The site on the SKP1-like protein of flowering plants (Mesangiospermae) mixes greasy side chains with acidic and basic ones, spread over helices and loops. A binder must cover the nonpolar surface without stranding charges or polar groups away from water. Structures and binding effects here all come from model predictions, and experiments might show something different.

Target sequence: MSSTRKITLKSSDGETFEIDEVVAMESQTIKHVIEAGCVDDAGIPLLQVTRNILAKVIEYCKKHVEATSSEEKPSEDALNAWDTEFLKVDPYTLMKLTLAANYLNIKNLYDLTCKTIADMMKNKPPEEIRETFNIVNDYTPEEEAEVRQEHYQAFQWL

Starting design, a 75-residue minibinder with two helices: RRRRRRRAARRRPVRKIVRKIIKDVARWLIKDERDEELASPPGGDDDDDEIYDKAKYLMLWLVRVFDDDDDWRRQ

Modelled complex:
Amino acid sequence: MSSTRKITLKSSDGETFEIDEVVAMESQTIKHVIEAGCVDDAGIPLLQVTRNILAKVIEYCKKHVEATSSEEKPSEDALNAWDTEFLKVDPYTLMKLTLAANYLNIKNLYDLTCKTIADMMKNKPPEEIRETFNIVNDYTPEEEAEVRQEHYQAFQWL
Amino acid sequence: RRRRRRRAARRRPVRKIVRKIIKDVARWLIKDERDEELASPPGGDDDDDEIYDKAKYLMLWLVRVFDDDDDWRRQ
């Protein structure tokens, strides 16, 4: 109880990160690996998360673990402001964080990134979104029909 | 080179992740519009086309992110 257990994570491009177990437990995926006893001396490889993205994920998890400390319990508004500033990143990084949060099952980060993407999109007309994300539409009519179908499915669950 | 054929032949996990993210982002977009539903009744085809356009760009963006991760190894 008095000692802090360290968990080693290894990014897809080979960088290692040593973090407190409680921080690692913010990821349900990593939590399951730890609870299954599948952690060896090489650490837990994260084959879909690069070093720069993993560093940001760890930063988020550390901040949110810290926020539950009884000595440094920031207001909900202060933590929300931190989250907002944390996601002031370029659009590519934002999408990579979304993918990493999904891969690692970090629900609060995943929800936050999805909301941030939605906020970016609702404040812009479609032509501005195209410029912001540097998108070239090279889809066939069949691929556009697939997008329409996924759009209907997204709304049918509400 | 036909990028479309490679995209069409990509693994099903990419398509599943794309669908999930589009759904979850769309829920936030719809949630805000429903909060103002009294002032903005359904407008028919034009409202659907705007949502479709945004979902299309989100899908294009997601596919590009996956292609960029794989593309650095193909050349």

Each mutant is made from the incumbent, the best design so far, and compared with it. Replacements are always in the binder, and the residues they touch are the target's.

Problem: What does Asp24→Leu + Ile51→Met do to the starting design?

Solution: The pair is predicted to be harmful and is dropped. In the first helix, Asp24 hydrogen-bonds to target Tyr110 and lies against Cys114, whereas leucine cannot make that bond and meets Asn102. In the second, Met51 loses isoleucine's hold on His151 and Phe155. The binder also sits differently, so neither loss can be singled out.

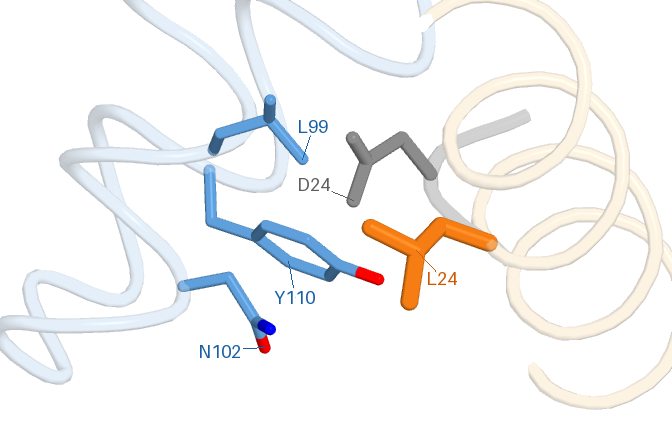
Asp24→Leu near target Leu99, Asn102 and Tyr110, with the old binder laid onto the new pose, the old side chain gray, the new one orange and target residues blue. Dashes in these pictures mark polar contacts in a single prediction; the text goes by what most predictions agree on, which may be fewer bonds.

Problem: How does Lys56→Trp, in the second helix, fare?

Solution: It is predicted to be helpful, giving a new incumbent. Lysine forms a salt bridge with target Glu144, while tryptophan spreads across Tyr139, Glu144, Val147 and Arg148. The broad ring probably buries enough surface to outweigh the lost charge pair, though salt bridges elsewhere also rearrange.

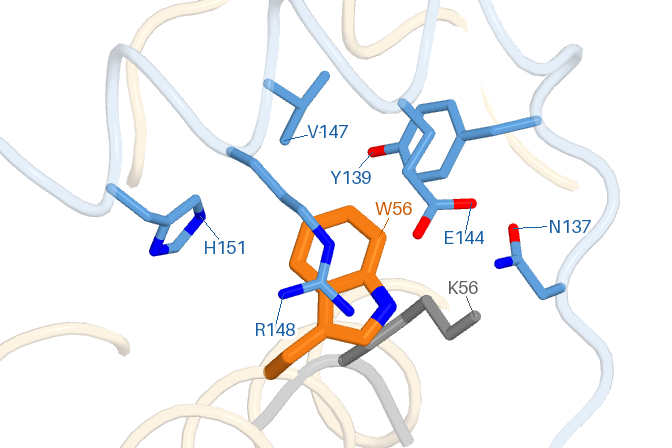
Lys56→Trp among target Tyr139, Glu144, Val147 and Arg148.

Problem: What follows from Ile17→Leu + Leu60→Ala?

Solution: This mutant is predicted to be very harmful and is discarded. Residue 17 moves from target Asn102 to Leu99. Leu60 rests on the loop bearing Ile135, Asn137 and Tyr139, but alanine only grazes Ile135. Uncovering that loop is a plausible cause, although the replacements are not tested separately.

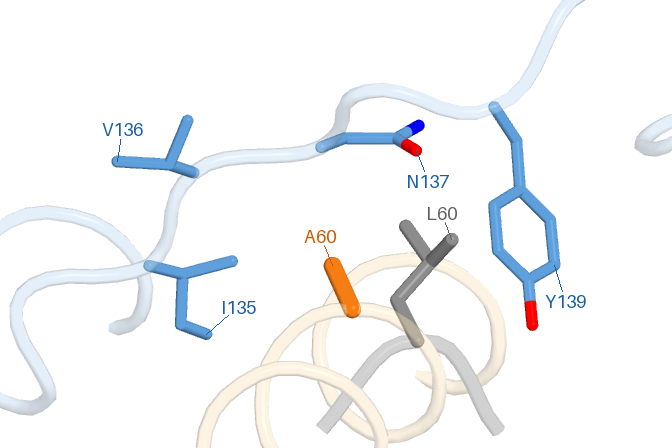
Leu60→Ala beside target Ile135, Asn137 and Tyr139.

Problem: What is the effect of Val25→Ala + Arg64→Val?

Solution: The prediction is harmful, so the incumbent stays. Val25 covers target Cys114, Ile117 and Ala118, while alanine reaches only Ile117. Val64 scarcely meets Val136, on which arginine rests. The binder shifts, perhaps because the shorter side chains leave gaps along both helices.

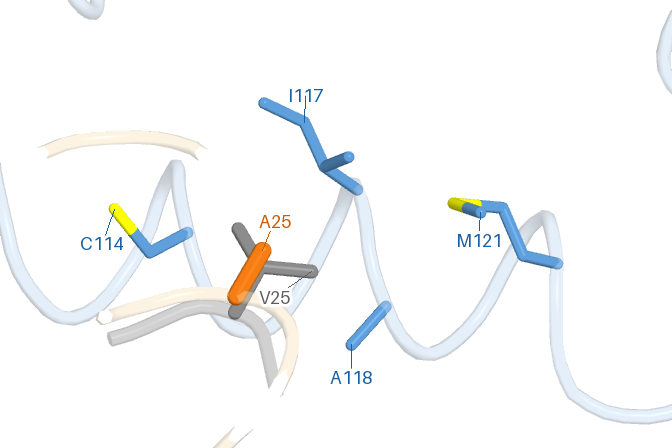
Val25→Ala facing target Cys114, Ile117 and Ala118.

Problem: How does Arg27→Leu + Trp61→Phe compare?

Solution: Together they are predicted to be helpful, and both are carried forward. Arg27 has no lasting partner, whereas leucine settles against target Trp157. Phe61 keeps tryptophan's contacts with Pro91, Met95 and Phe133 but gives up Ile117 and Ile135. The gain could come from the new nonpolar contact, an easier fit for the smaller ring, or both.

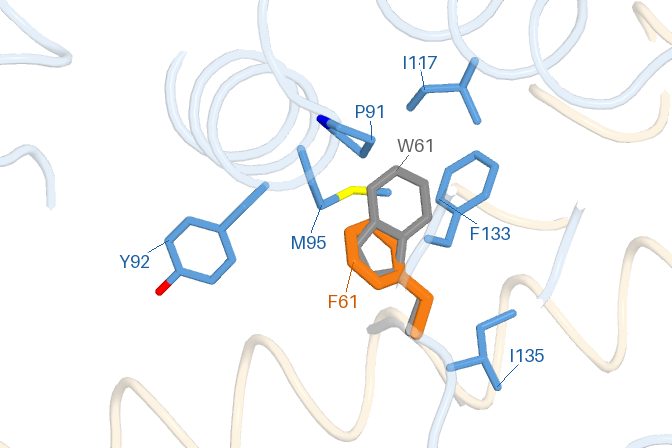
Trp61→Phe among target Pro91, Met95, Ile117, Phe133 and Ile135.

Problem: What happens with Leu27→Val + Phe66→Met?

Solution: The pair is predicted to be harmless, but brings no gain and is not kept. Val27 still touches target Trp157, and Met66 still touches Leu99. Both sites seem to accept more than one nonpolar shape.

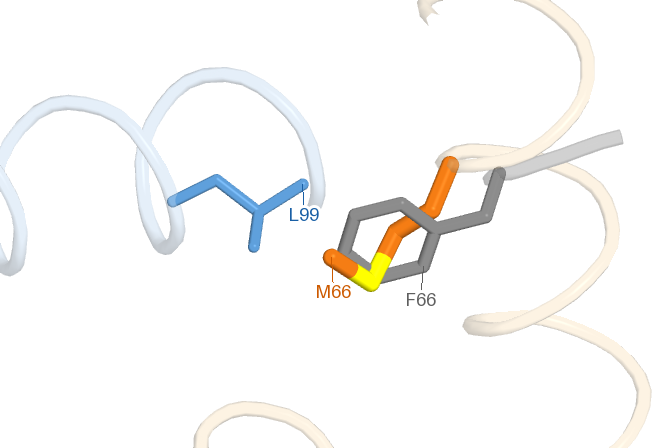
Phe66→Met beside target Leu99.

Problem: What comes of Asp48→Gly + Ala55→Met?

Solution: This is predicted to be harmless, leaving the incumbent in place. Gly48 loses a glancing contact with target Leu158. Ala55 brushes His151 and Leu158, and methionine merely brushes Met121 and His151, so its extra length appears to find little use.

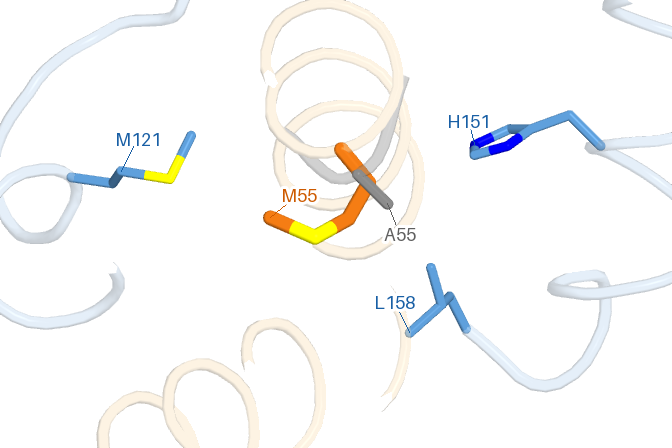
Ala55→Met near target Met121, His151 and Leu158.

Problem: What does Asp68→Glu, late in the second helix, do?

Solution: It is predicted to be harmless and is not adopted. Both acids only skim target Tyr92. Binder Asp69 gains a hydrogen bond to that tyrosine while binder Tyr52 leaves His151, with no clear net effect.

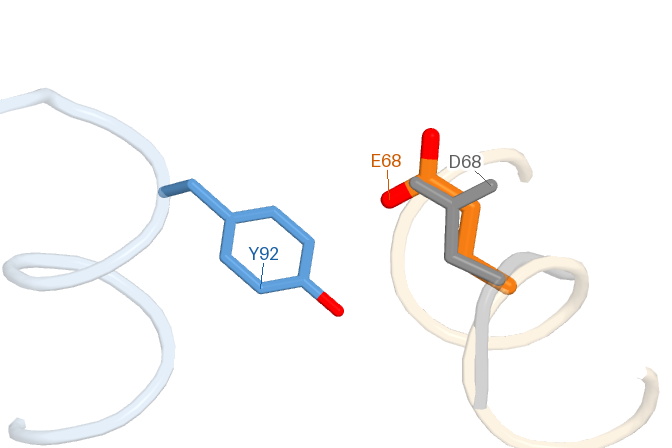
Asp68→Glu near target Tyr92.

Problem: How does Trp56→Glu + Met59→Trp fare?

Solution: The combination is predicted to be harmful and is rejected. Trp56 spans target Glu144, Val147, Arg148 and His151, but glutamate retains only His151. Trp59 extends beyond methionine's Val147 contact to Glu150, His151, Ala154 and Phe155, and hydrogen-bonds to the Val147 backbone. Meanwhile binder Leu60 loses Ile135, Asn137 and Tyr139. The new contacts apparently cannot repay the losses at 56 and 60.

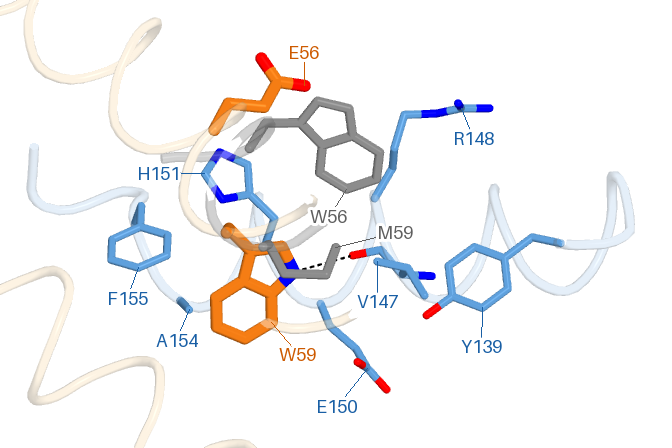
Trp56→Glu + Met59→Trp near target Tyr139, Val147, Arg148, His151 and Phe155.

Problem: What results from Tyr57→Val + Met59→Phe?

Solution: The predicted effect is harmless, and the incumbent stands. Val57 keeps target Ile129 and Arg130 but loses Pro126, Ile135 and tyrosine's hydrogen bond to Arg130. Phe59 adds His151 to its Val147 contact. The changes may offset each other, or both may matter little.

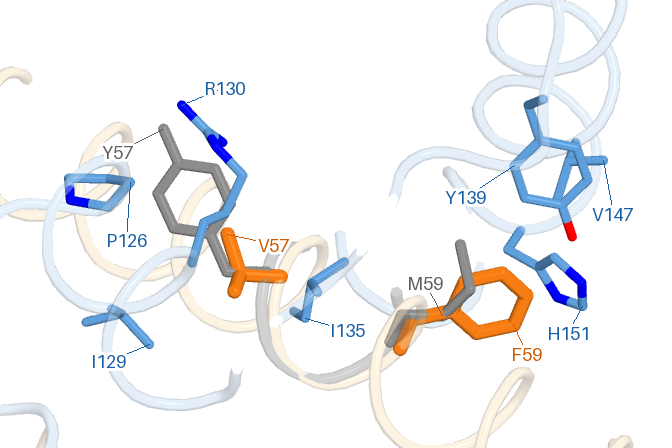
Tyr57→Val + Met59→Phe near target Ile129, Arg130, Val147 and His151.

Problem: What is the effect of Ile30→Glu + Lys54→Glu?

Solution: These are predicted to be very harmful, and neither is kept. Ile30 lies against target Leu158, which glutamate hardly reaches. Lys54 donates a hydrogen bond to the Met121 backbone and touches Ile129; glutamate loses both, though it still meets Met121. A carboxylate is a poor partner for a backbone carbonyl or a leucine, so either replacement could be responsible.

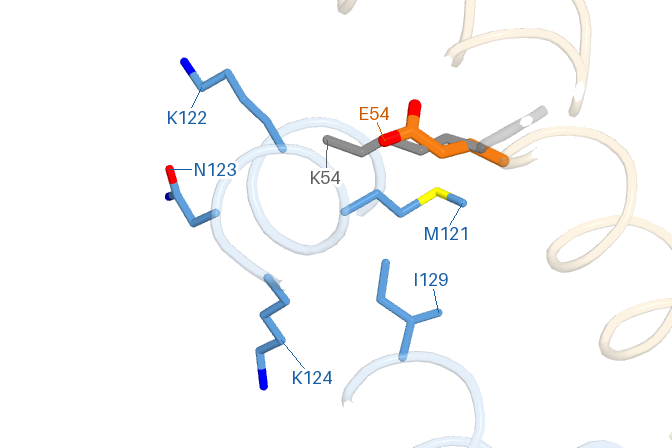
Lys54→Glu near target Met121, Lys122, Lys124 and Ile129.

Problem: How does Ala55→Gln + Phe61→Ile compare?

Solution: The mutant is predicted to be harmful and is set aside. Gln55 turns a faint contact with target His151 into a hydrogen bond. Ile61 keeps Met95 and Phe133 but trades Pro91 for Ile135. A flat ring may suit this pocket better than a branched chain, though glutamine could carry its own cost.

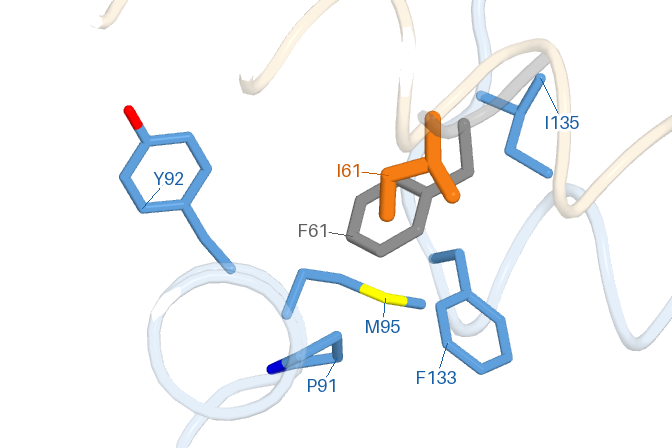
Phe61→Ile among target Pro91, Met95, Phe133 and Ile135.

Problem: What happens with Ile22→Val + Tyr57→Glu?

Solution: The pair is predicted to be helpful and becomes the incumbent. Val22 preserves the contact with target Phe155. Glu57 gives up tyrosine's packing on Pro126, Ile129 and Ile135 but turns the hydrogen bond with Arg130 into a salt bridge, while binder Glu50 and Asp53 take up Pro126. Charge pairing is a reasonable explanation, but valine's share is unknown.

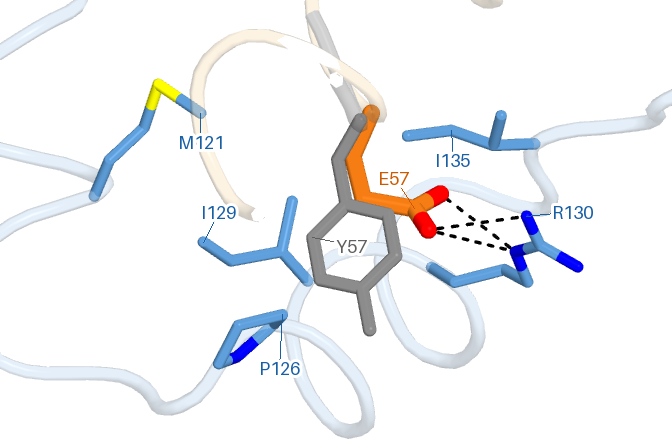
Tyr57→Glu near target Pro126, Ile129, Arg130 and Ile135.

Problem: What does Asp53→Glu do?

Solution: It is predicted to be harmless and is not retained. The longer acid stays on target Pro126 and adds a salt bridge to Arg148. The contacts do not explain why this brings no gain.

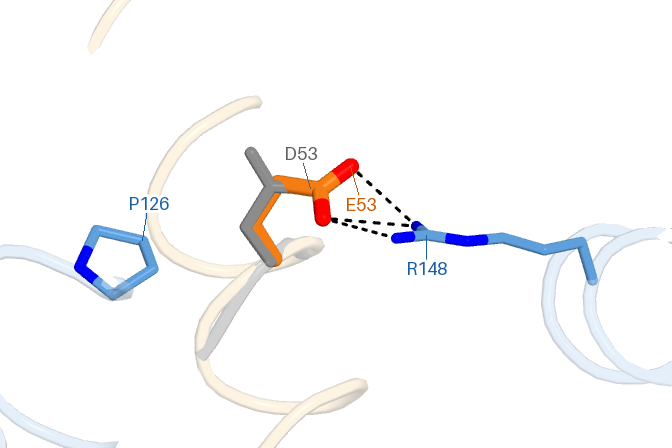
Asp53→Glu with target Pro126 and Arg148.

Problem: What comes of Asp48→Ile + Phe66→Val?

Solution: Predicted to be harmless, this leaves the incumbent unchanged. Asp48 has no steady partner here, and isoleucine only grazes target Leu158. Val66 reaches Leu99 as phenylalanine does, again suggesting that no ring is needed there.

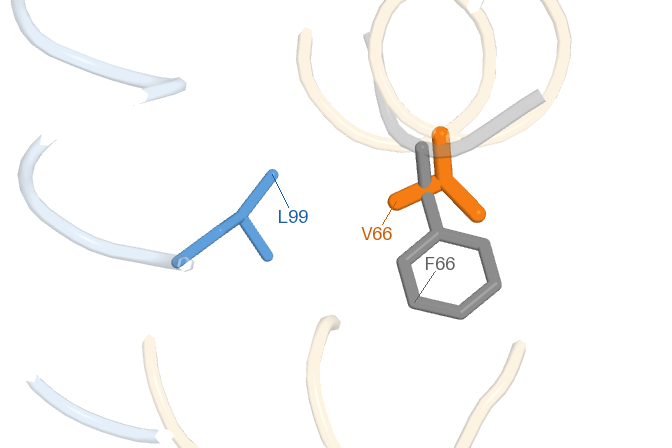
Phe66→Val beside target Leu99.

Problem: How does Arg64→Gln fare?

Solution: The replacement is predicted to be harmless and is not taken up. Arginine rests on target Val136 and pairs with Asp138, whereas glutamine hydrogen-bonds to the backbone of Asn134 and Val136. One polar attachment to this loop seems able to stand in for another.

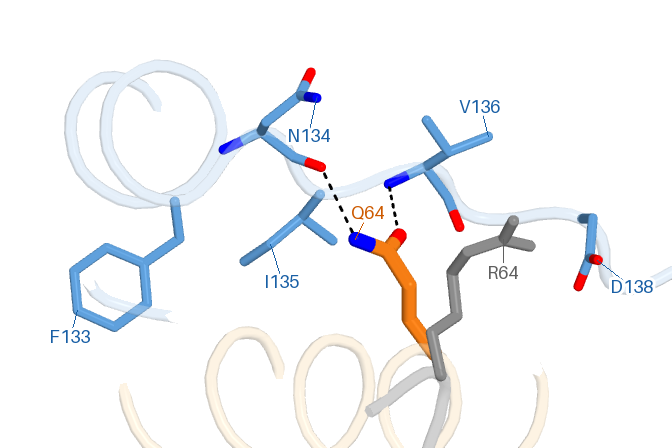
Arg64→Gln along target Asn134, Val136 and Asp138.

Problem: What is the effect of Trp28→Tyr + Asp68→Asn?

Solution: This pair is predicted to be harmless, so the incumbent remains. Tyr28 covers target Cys114, Lys115 and Ala118 just as tryptophan does, suggesting that either ring serves. Asn68 sits more fully against Tyr92 than aspartate, with no evident benefit.

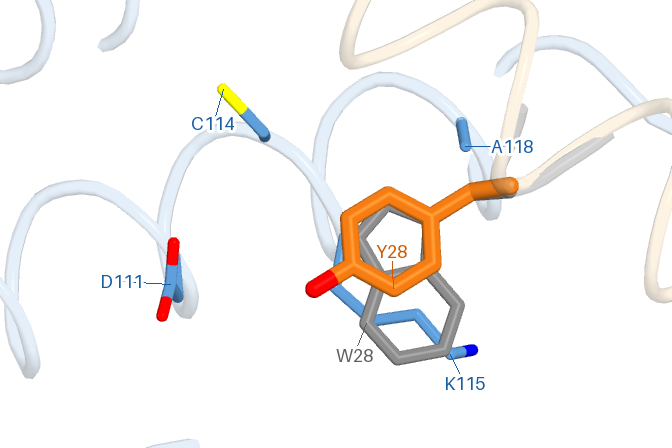
Trp28→Tyr against target Cys114, Lys115 and Ala118.

The best design overall carries Ile22→Val + Arg27→Leu + Lys56→Trp + Tyr57→Glu + Trp61→Phe. It is predicted to be far better than the start, and its interface is modelled with confidence.

Final sequence: RRRRRRRAARRRPVRKIVRKIVKDVALWLIKDERDEELASPPGGDDDDDEIYDKAWELMLFLVRVFDDDDDWRRQ

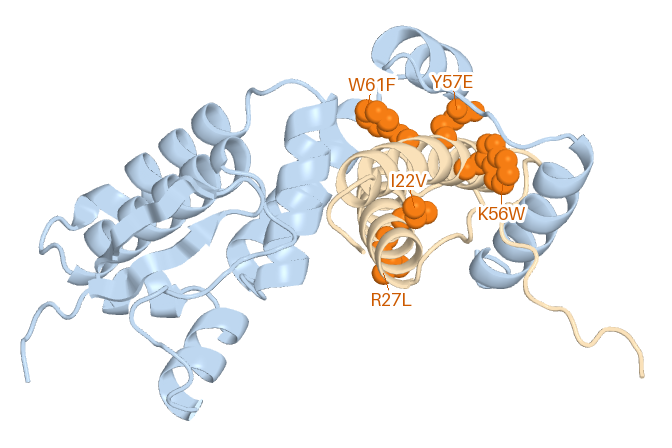
The final complex, with the target pale blue, the binder pale orange and side chains that differ from the start as orange spheres.

For this target, the predictions favor two helices with well-filled nonpolar contacts and matched polar partners. On the binder's second helix, they favor tryptophan at 56 against target Glu144, Val147, Arg148 and His151, the only gain traced to a single replacement. Evidence from paired replacements supports leucine at 60 on the Ile135 to Tyr139 loop, phenylalanine at 61 by Pro91, Met95 and Phe133, lysine at 54 for the backbone around Met121, and glutamate at 57 opposite Arg130. On the first helix, it supports aspartate at 24 for target Tyr110, valine at 25 over Cys114, Ile117 and Ala118, and nonpolar residues at 27 and 30 for Trp157 and Leu158.

There is latitude elsewhere in the binder: tryptophan or tyrosine at 28, arginine or glutamine at 64, several nonpolar shapes at 66, and varied residues at 48 and 68. The predictions caution against alanine at 25 or 60 and glutamate at 30, 54 or 56, though each was tried alongside another replacement. They also caution against assuming that an added hydrogen bond or salt bridge improves a design, since its worth seems to depend on the packing that survives around it.